Mutating an antibody Fv against a DUF2946 protein

The target is a DUF2946 domain-containing protein from Alphaproteobacteria, possibly just one domain of it: MLLAVIAVAAAVWFWQPLRAYALTGASYGARVACSCRYVEGRPLGSCRDDFEPGMGLVHLSEDDQARSVTATFPLLSRQTAVFREGEGCVLERWEN

The starting Fv, numbered sequentially along each of its heavy and light chains: VH: EVQLQQSGAELVKPGASVKLSCTASGFKLTVLAFHWVKQRPEKGLEWIGRILTAVDFAKYDPKFQDKATITADTSSNTAYLQLSSLTSEDTAVYYCAGQLPPGKAYWGQGTTLTVSS VL: DIQMTQSPASLSASVGETVTITCRASGNIYYLQAWYQQKQGKSPQLLVYNSPNMVDGVPSRFSGSGSGTQYSLKINSLQPEDFGSYYCQHQYGRYITFGGGTKLEIK

Predicted complex (target, then binder):
Amino acid sequence: MLLAVIAVAAAVWFWQPLRAYALTGASYGARVACSCRYVEGRPLGSCRDDFEPGMGLVHLSEDDQARSVTATFPLLSRQTAVFREGEGCVLERWEN
Amino acid sequence: EVQLQQSGAELVKPGASVKLSCTASGFKLTVLAFHWVKQRPEKGLEWIGRILTAVDFAKYDPKFQDKATITADTSSNTAYLQLSSLTSEDTAVYYCAGQLPPGKAYWGQGTTLTVSS
Amino acid sequence: DIQMTQSPASLSASVGETVTITCRASGNIYYLQAWYQQKQGKSPQLLVYNSPNMVDGVPSRFSGSGSGTQYSLKINSLQPEDFGSYYCQHQYGRYITFGGGTKLEIK
């Protein structure tokens, strides 16, 4: 009983800072991967070599029509960067 | 249309430092990946490094990690290559190159650096 | 880190001949390979990107090919304007590497 309550309390307490950290990582990952994919012209598999070793959990996906890359930490965060003519890779707005 | 204009020839003494520049026109610096390439007389091309100006992130060939520093100034649309502790081995032509989405690459005219006592 | 070995280092050929320049990578570079031409006193010019794609405006007598660790540039029916130096290059992974170059001279 007590151990289960403590485990739940710890999970709730750490969830918010963990999500905030993952959001920061996803934002950087999306911009780097978008630049790698749509400025340098490398496939996403090669783009992972630009990441720090601690980014192993990030999933990269692309939308070639939109020229965008989405970086996802599963269950935590996702961020999308879009290549725009004249601006380079910029983060999308948060709305749907 | 993209053009890359490099700074003029430099004659410097051993041990000094030099800062070469490459100014882009026709596009914002943030649209390009900027590369610096060295070519010594009668030698091939050597990649020094590149900067992703949108995220201000530079990477270098390990050979140049302690020799070269690549920076960019987005307000002047200019990328820079700084070379330190110059020796005769640094005498070369230095090219900047801008990389756009596949099939487009733009090169500056080259800057001749001569290191002589 | 992936090294590029380019051969031959120099090549003499007559106008009208067909020549092939090869480049071998020390590991798989997954078609992320390019060829550059550099004429005497000029900046390098891109010919082939992400092999075998040709840059617009490059004459059709040039072609790139290859896969995995081995890539080639073929020049059919050599013309006087084709002499100069040729470099292979890869952009896979952390660093970019150029091959040692091939100096193409006309007999």
């Amino acid at each position: 009983m007590l151990l289960a309550v403590i485990a739940v309390a710890a999970a709730v307490w750490f969830w918010q800072p963990l999500r905030a950290y993952a959001l920061t990582g996803a934002s950087y990952g999306a911009r780097v991967a978008c630049s790698c994919r749509y400025v340098e012209g490398r496939p996403l598999g090669s783009c992972r070599d630009d990441f720090e070793p601690g980014m192993g959990l990030v999933h990269l996906s692309e939308d070639d029509q939109a020229r965008s890359v989405t970086a996802t930490f599963p269950l935590l965060s996702r961020q999308t960067a879009v290549f725009r003519e004249g601006e380079g890779c910029v983060l999308e707005r948060w709305e749907n | 249309e993209v053009q890359l204009q490099q700074s003029g020839a430099e004659l410097v003494k051993p041990g000094a430092s030099v800062k070469l520049s490459c100014t882009a026109s026709g596009f914002k610096l943030t649209v390009l990946a900027f590369h610096w390439v060295k070519q010594r007389p009668e030698k091939g091309l050597e990649w020094i490094g590149r900067i992703l100006t949108a995220v201000d992130f530079a990477k270098y060939d390990p050979k140049f990690q302690d020799k070269a520093t690549i920076t960019a100034d987005t307000s002047s649309n200019t990328a820079y290559l700084q070379l330190s502790s110059l020796t005769s081995e640094d005498t070369a032509v230095y090219y900047c190159a801008g990389q756009l989405p596949p099939g487009k690459a733009y090169w500056g005219q080259g800057t001749t650096l001569t290191v002589s006592s | 880190d992936i090294q590029m070995t380019q051969s031959p280092a120099s090549l003499s050929a007559s106008v009208g001949e067909t020549v092939t320049i090869t480049c071998r990578a020390s590991g798989n570079i997954y078609y992320l390979q390019a060829w550059y031409q550099q004429k005497q006193g000029k900046s390098p010019q891109l010919l082939v990107y992400n092999s075998p794609n040709m840059v617009d405006g490059v004459p059709s007598r040039f072609s790139g090919s290859g896969s995995g660790t081995q890539y080639s540039l073929k020049i059919n029916s050599l013309q006087p304007e084709d002499f100069g130096s040729y470099y292979c290059q890869h952009q896979y992974g952390r660093y970019i590497t150029f091959g040692g170059g091939t100096k193409l001279e006309i007999k």

All structures and binding effects here are computed predictions, not measurements.

1. Problem: State how mutating light Tyr92 to Lys alters the predicted interaction with the target. Solution: It is diminished. The mutation trades an aromatic ring in CDR-L3 for a flexible positive side chain. Neither version settles into a reliable pose, so contacts cannot explain the loss. The starting design remains the template, the best design so far.

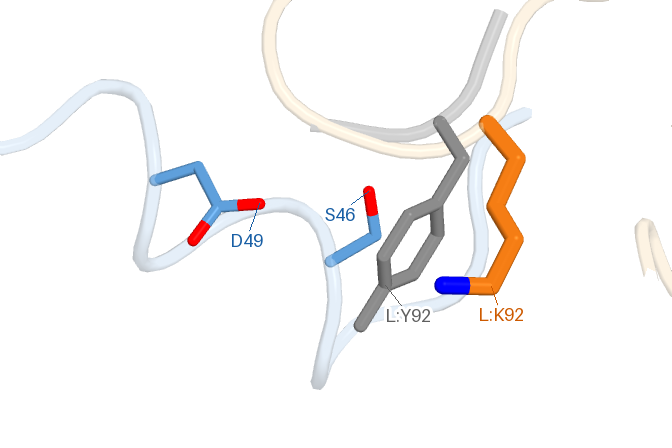
Light Tyr92 to Lys beside target Ser46 and Asp49, with the old side chain gray, the new one orange and target residues blue. Each close-up shows one of several predicted models, with close polar atoms joined by dashes; some don't hold up in repeat predictions, and the text doesn't count them.

2. Problem: Any predicted binding penalty from light Gly93 to Trp? Solution: Yes, a penalty. A large ring replaces a flexible glycine in CDR-L3, but the placement of the Fv is still uncertain and the cause is unclear. The template stays.

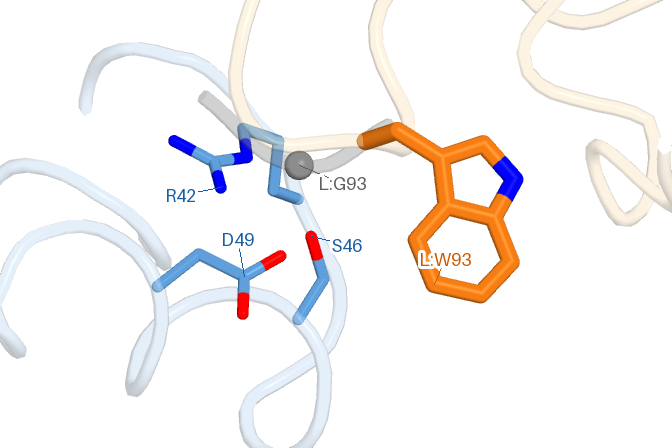
Light Gly93 to Trp, with target Arg42, Ser46 and Asp49.

3. Problem: Is the mutant with light Leu32 to Tyr and light Gln91 to Asn predicted to bind worse than the template? Solution: No, better. A credible pose now appears. Tyr32 in CDR-L1 lies against target Arg42 and Pro43, while Asn91 in CDR-L3 hydrogen-bonds to the backbone of target Glu40 and, through its own backbone, to Arg42. A ring and a short amide plausibly suit this target loop, though their effects are not separated. Both enter the template.

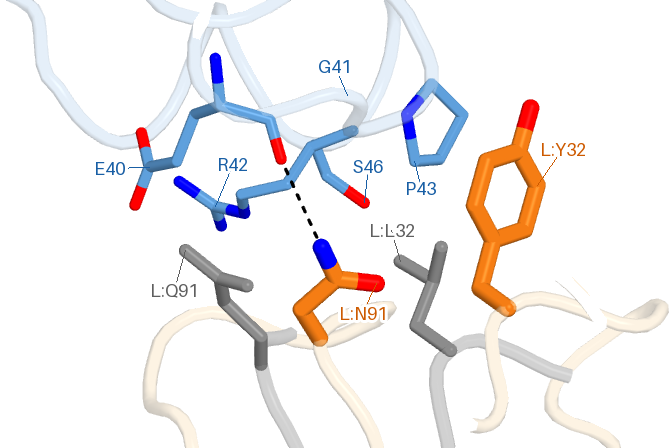
Light Leu32 to Tyr and Gln91 to Asn, with target Glu40, Gly41, Arg42 and Pro43.

4. Problem: State how heavy Phe57 to Leu alters the modeled interaction. Solution: It is enhanced. In CDR-H2, Phe57 rests against target Asp50. Leucine keeps that contact and adds target Val32, while heavy Leu52 reaches target Cys36. The smaller, branched side chain may let the loop fit the helical surface more closely. Leu57 is carried forward.

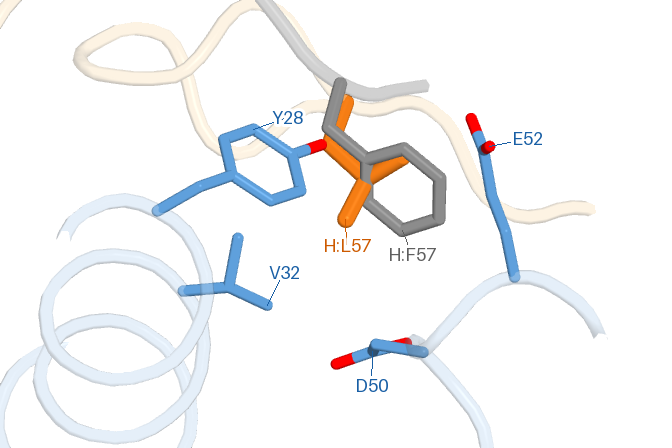
Heavy Phe57 to Leu, with target Tyr28, Val32, Asp50 and Glu52.

5. Problem: Any expected binding penalty from heavy Val31 to Ile? Solution: None, and no bonus either. Both CDR-H1 side chains lie against target Gly86 and Glu87, so the extra carbon seems to find nothing new to do. The template keeps valine.

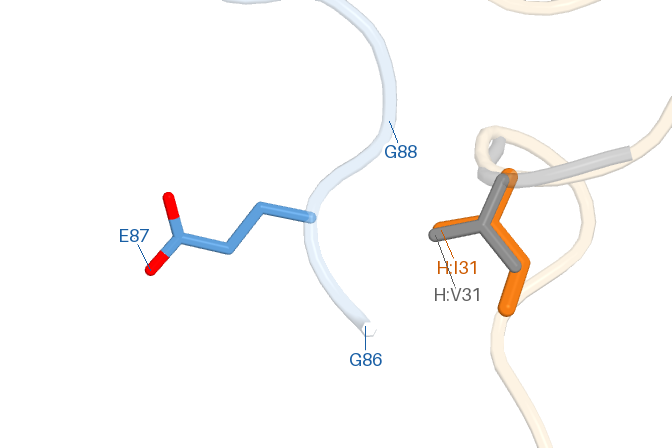
Heavy Val31 to Ile, with target Gly86, Glu87 and Gly88.

6. Problem: Is the mutant with heavy Gln99 to Gly and light Tyr95 to Glu predicted to bind worse than the template? Solution: Yes, worse. Gln99 in CDR-H3 leans on target Glu40 and hydrogen-bonds to its backbone, whereas glycine only grazes target Val39. In CDR-L3, Tyr95 brushes target Arg42 and glutamate makes no lasting contact. Heavy His35 also leaves Glu40. The missing hydrogen bond is a likely cause, but either mutation could contribute. Neither is kept.

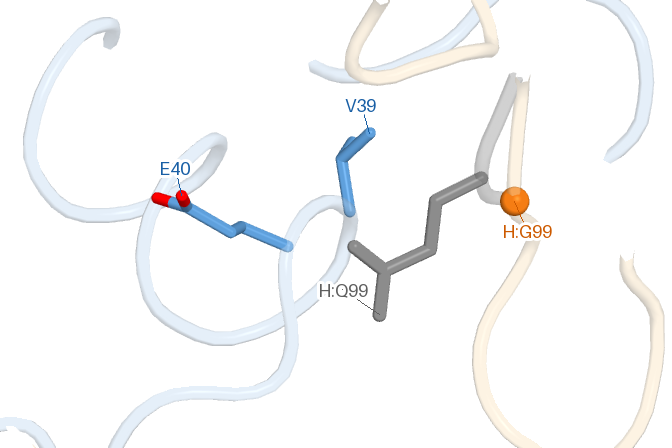
Heavy Gln99 to Gly, with target Val39 and Glu40.

7. Problem: State how heavy Pro101 to Arg with light Arg94 to Leu alters the computed interaction. Solution: It is enhanced. Pro101 in CDR-H3 only skims target Tyr38, Val39 and Phe83, while arginine forms a salt bridge with target Glu85. In CDR-L3, Leu94 stays against target Asp49 but gives up the salt bridge to it and a backbone hydrogen bond to target Arg42. Heavy Gln99 gains a hydrogen bond to the Val39 backbone. The new bonds may outweigh those lost, and the pair joins the template.

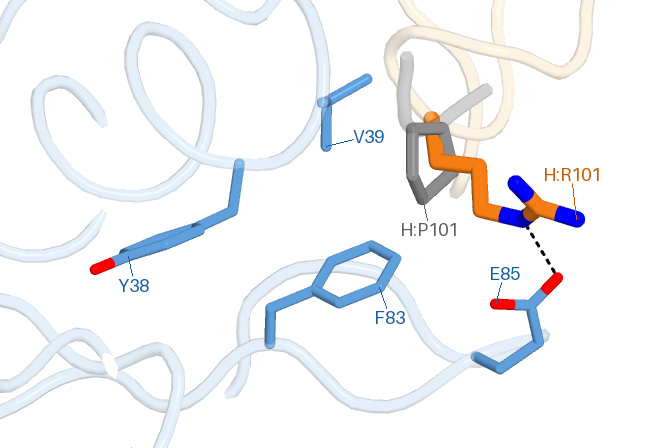
Heavy Pro101 to Arg, with target Tyr38, Val39, Phe83 and Glu85.

8. Problem: Any predicted binding penalty from light Tyr32 to Val? Solution: No clear penalty, and no bonus. Tyrosine covers target Gly41, Arg42 and Pro43, while valine reaches only Pro43, and light Asn91 loses its hydrogen bond to target Glu40. New contacts, from light Tyr92 to target Ser46 and from heavy Val31 to target Gly88, may compensate. The ring appears dispensable, though the template retains it.

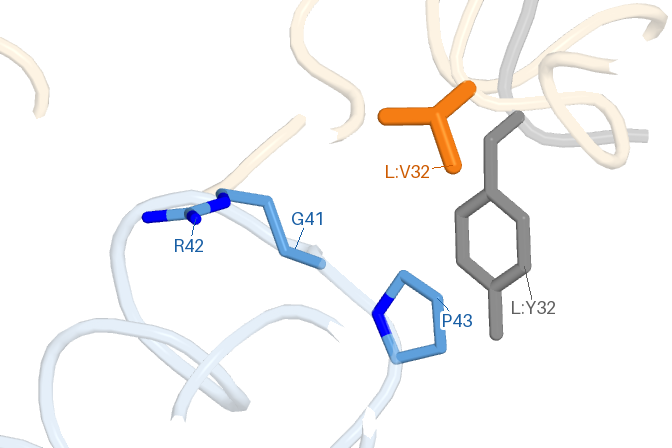
Light Tyr32 to Val, with target Gly41, Arg42 and Pro43.

9. Problem: Is the mutant with heavy Ala54 to Phe expected to bind worse than the template? Solution: No, better. Ala54 in CDR-H2 makes a backbone hydrogen bond to target Arg31. Phenylalanine loses it but spreads across target Arg31, Val32 and Ser35. Covering this helix face with a nonpolar ring is apparently worth more than that bond. Phe54 is carried forward.

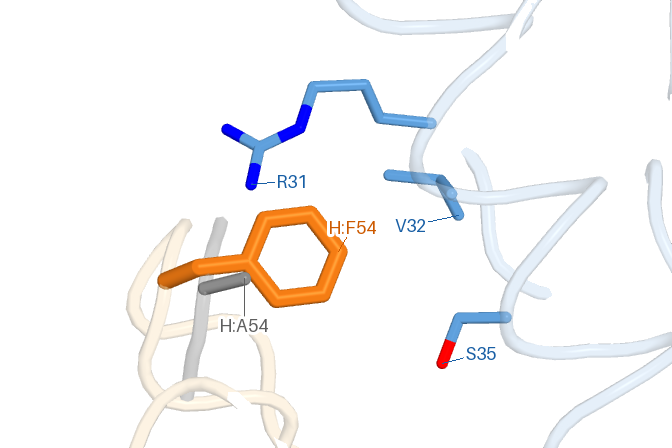
Heavy Ala54 to Phe, with target Arg31, Val32 and Ser35.

10. Problem: State how heavy Ala33 to Ser with heavy Leu100 to Val alters the predicted interaction. Solution: It is essentially unaltered. Ser33 in CDR-H1 keeps alanine's contact with target Glu40 and adds a hydrogen bond. In CDR-H3, Val100 still brushes target Val39 and Phe83 but no longer Glu85 and Gly86. The new bond may merely replace one to water, or the mutations may cancel. The template is unchanged.

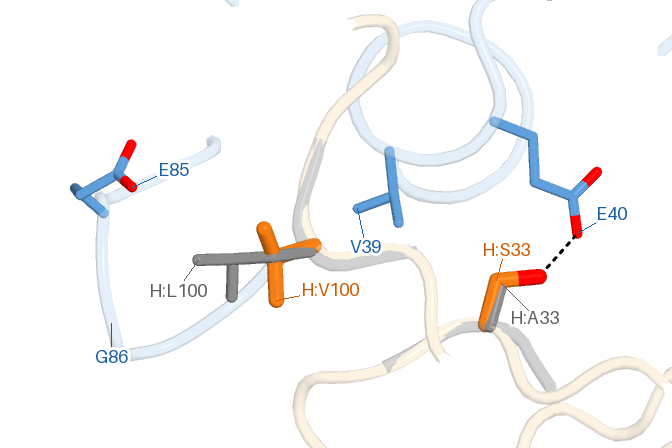
Heavy Ala33 to Ser and Leu100 to Val, with target Val39, Glu40, Glu85 and Gly86.

11. Problem: Any modeled binding penalty from heavy Leu57 to Val with heavy Arg101 to Tyr? Solution: None to speak of, nor a bonus. Valine loses leucine's close fit with target Val32 and Asp50, only grazing Tyr28, Asp50 and Glu52. Tyr101 keeps the contact with target Phe83 and lies against Glu85 without a salt bridge. Ring contact may stand in for charge pairing here. Neither mutation is adopted.

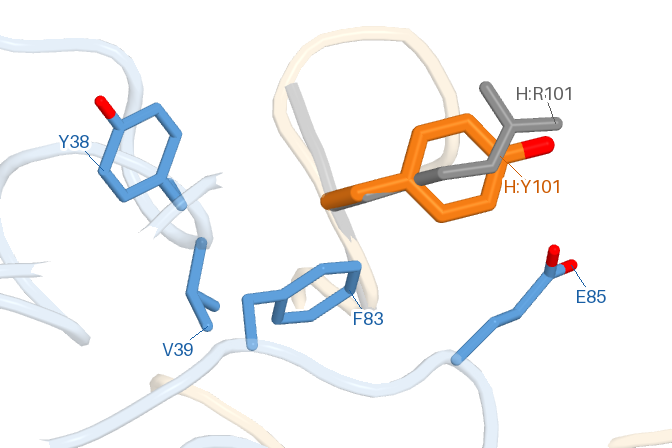
Heavy Arg101 to Tyr, with target Tyr38, Val39, Phe83 and Glu85.

12. Problem: Is the mutant with heavy Phe54 to Trp and heavy Pro102 to Thr predicted to bind worse than the template? Solution: Yes, far worse. Tryptophan holds target Ser35 but loses Arg31 and Val32, perhaps because it is too bulky to sit as phenylalanine does. Pro102 in CDR-H3 nestles against target Tyr38, Val39 and Gly41, whereas threonine has no persistent contact. Both sites suffer, so the blame cannot be divided. The template stays.

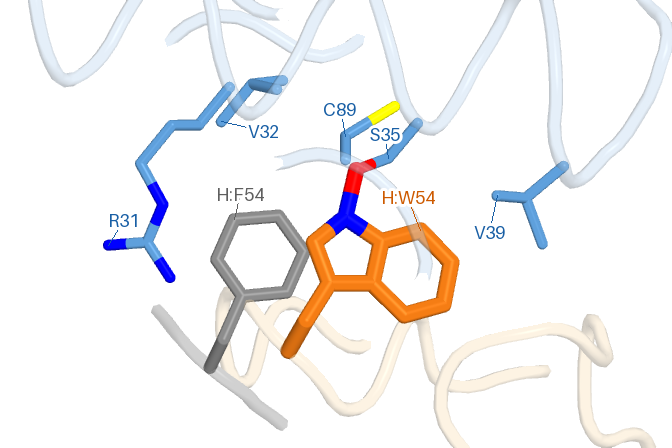
Heavy Phe54 to Trp, with target Arg31, Val32, Ser35 and Val39.

13. Problem: State how heavy Lys28 to Ser alters the expected interaction. Solution: It leaves it about the same. Neither residue at this CDR-H1 position maintains contact with the target, which probably explains the indifference. Lysine remains in the template.

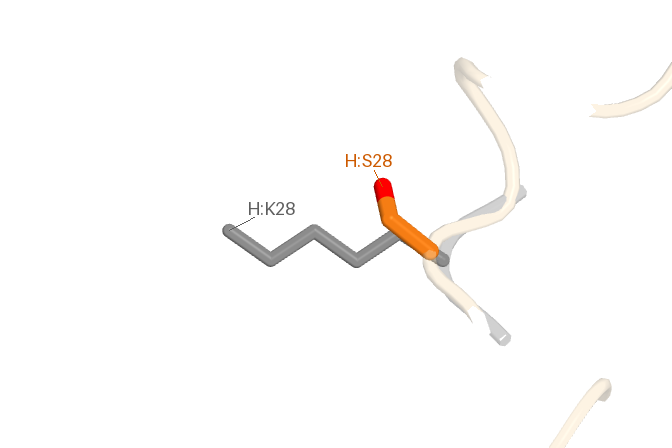
Heavy Lys28 to Ser, with no target residue near enough to be drawn.

14. Problem: Any predicted binding penalty from heavy Leu32 to Ala with light Gly93 to Arg? Solution: None; it's a bonus. Arg93 exchanges glycine's backbone hydrogen bond to target Arg42 for a salt bridge with target Asp49, and light Leu94 adds a backbone hydrogen bond to Asp49. In CDR-H1, Ala32 just brushes target Val39, where leucine had no stable contact. Heavy Lys104 also pairs with target Glu85. Matching these acidic residues probably helps, although neither mutation is tested alone. Both enter the template.

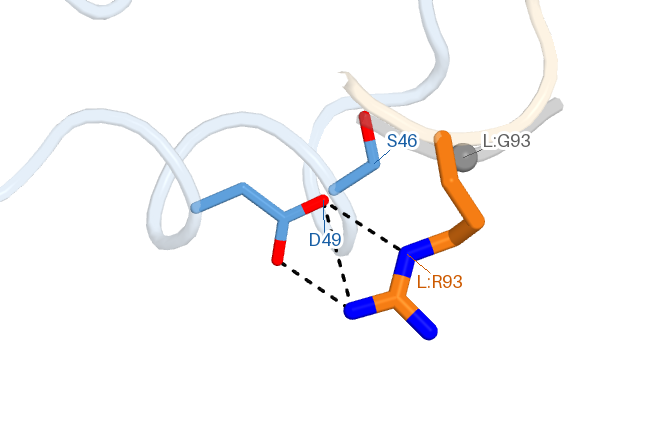
Light Gly93 to Arg, with target Ser46 and Asp49.

15. Problem: Is the mutant with heavy Ala33 to Phe and light Tyr32 to Phe computed to bind worse than the template? Solution: Yes, worse. Light Phe32 covers the same target residues as tyrosine, Gly41 to Pro43. Heavy Phe33 extends beyond target Glu40 to Ser35, Cys36 and Val39, but heavy Phe54 loses Ser35, and the hydrogen bonds from heavy Gln99 to Val39 and from light Leu94 to target Asp49 disappear. Crowding at heavy position 33 is a plausible cause, though not an isolated one. The template stays.

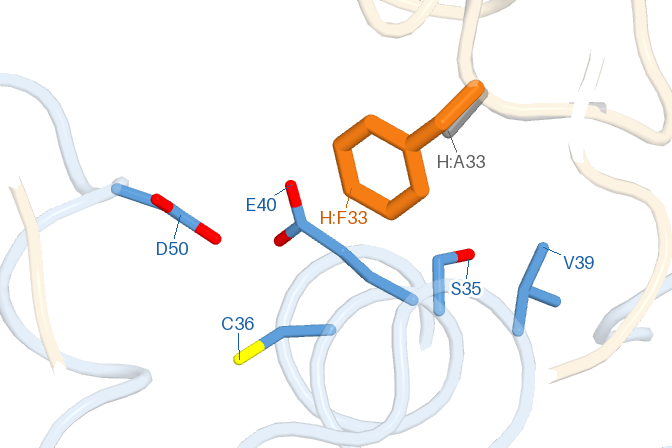
Heavy Ala33 to Phe, with target Ser35, Cys36, Val39 and Glu40.

16. Problem: State how heavy Leu57 to Arg with heavy Pro102 to Ser alters the modeled interaction. Solution: It is roughly unaltered. Arg57 leaves target Val32 and Asp50 to lie against Tyr28 and form a salt bridge with Glu52. Ser102 replaces proline's snug fit with hydrogen bonds between its backbone and those of target Tyr38 and Val39. The new polar contacts seem to balance the lost packing, and the template is retained.

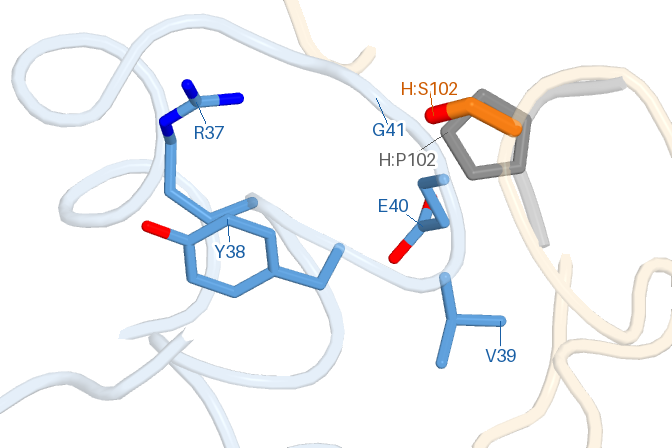
Heavy Pro102 to Ser, with target Tyr38, Val39, Glu40 and Gly41.

The best design overall is mutant 14, predicted to bind far better than the start and with a confidently modeled interface. It carries heavy Ala32, Phe54, Leu57 and Arg101, and light Tyr32, Asn91, Arg93 and Leu94.

Its sequence is: VH: EVQLQQSGAELVKPGASVKLSCTASGFKLTVAAFHWVKQRPEKGLEWIGRILTFVDLAKYDPKFQDKATITADTSSNTAYLQLSSLTSEDTAVYYCAGQLRPGKAYWGQGTTLTVSS VL: DIQMTQSPASLSASVGETVTITCRASGNIYYYQAWYQQKQGKSPQLLVYNSPNMVDGVPSRFSGSGSGTQYSLKINSLQPEDFGSYYCQHNYRLYITFGGGTKLEIK

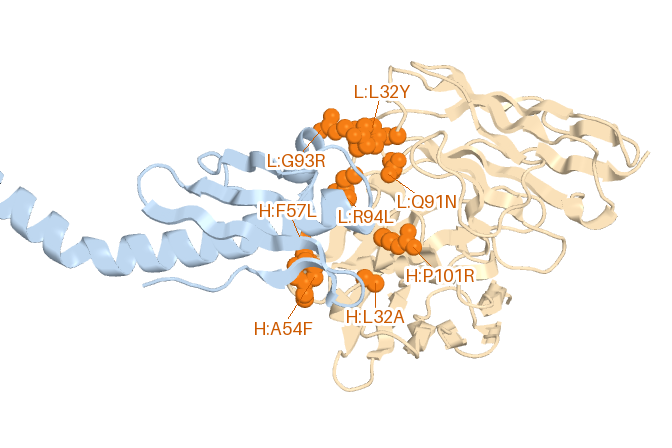
The whole final complex, with the target pale blue, the binder pale orange and side chains that differ from the start as orange spheres.

What does this target want from a binder? At the center, the predictions favor amides that hydrogen-bond to the target backbone from Val39 to Gly41: heavy Gln99, light Asn91 and light Asn50. Heavy Pro102 and light Tyr32 cover the adjoining surface, although serine and valine, respectively, are tolerated in the mutants tried. Along the target helix bearing Arg31, Val32 and Ser35, they favor nonpolar side chains of the right size in CDR-H2: heavy Leu52, Phe54 and Leu57, with position 57 open to alternatives.

The target's acidic residues are met by positive side chains. Heavy Arg50 pairs with Glu40 and Asp50, heavy Lys59 with Glu52, light Arg93 with Asp49, and heavy Arg101 and Lys104 with Glu85, though tyrosine can apparently serve at heavy 101.

The predictions argue against lysine at light 92 and tryptophan at light 93, both tried only before a reliable pose emerged. On evidence from paired mutations, they also discourage glycine at heavy 99, glutamate at light 95 and phenylalanine at heavy 33, along with the partner change to phenylalanine at light 32. Above all, they disfavor combining heavy Trp54 with heavy Thr102.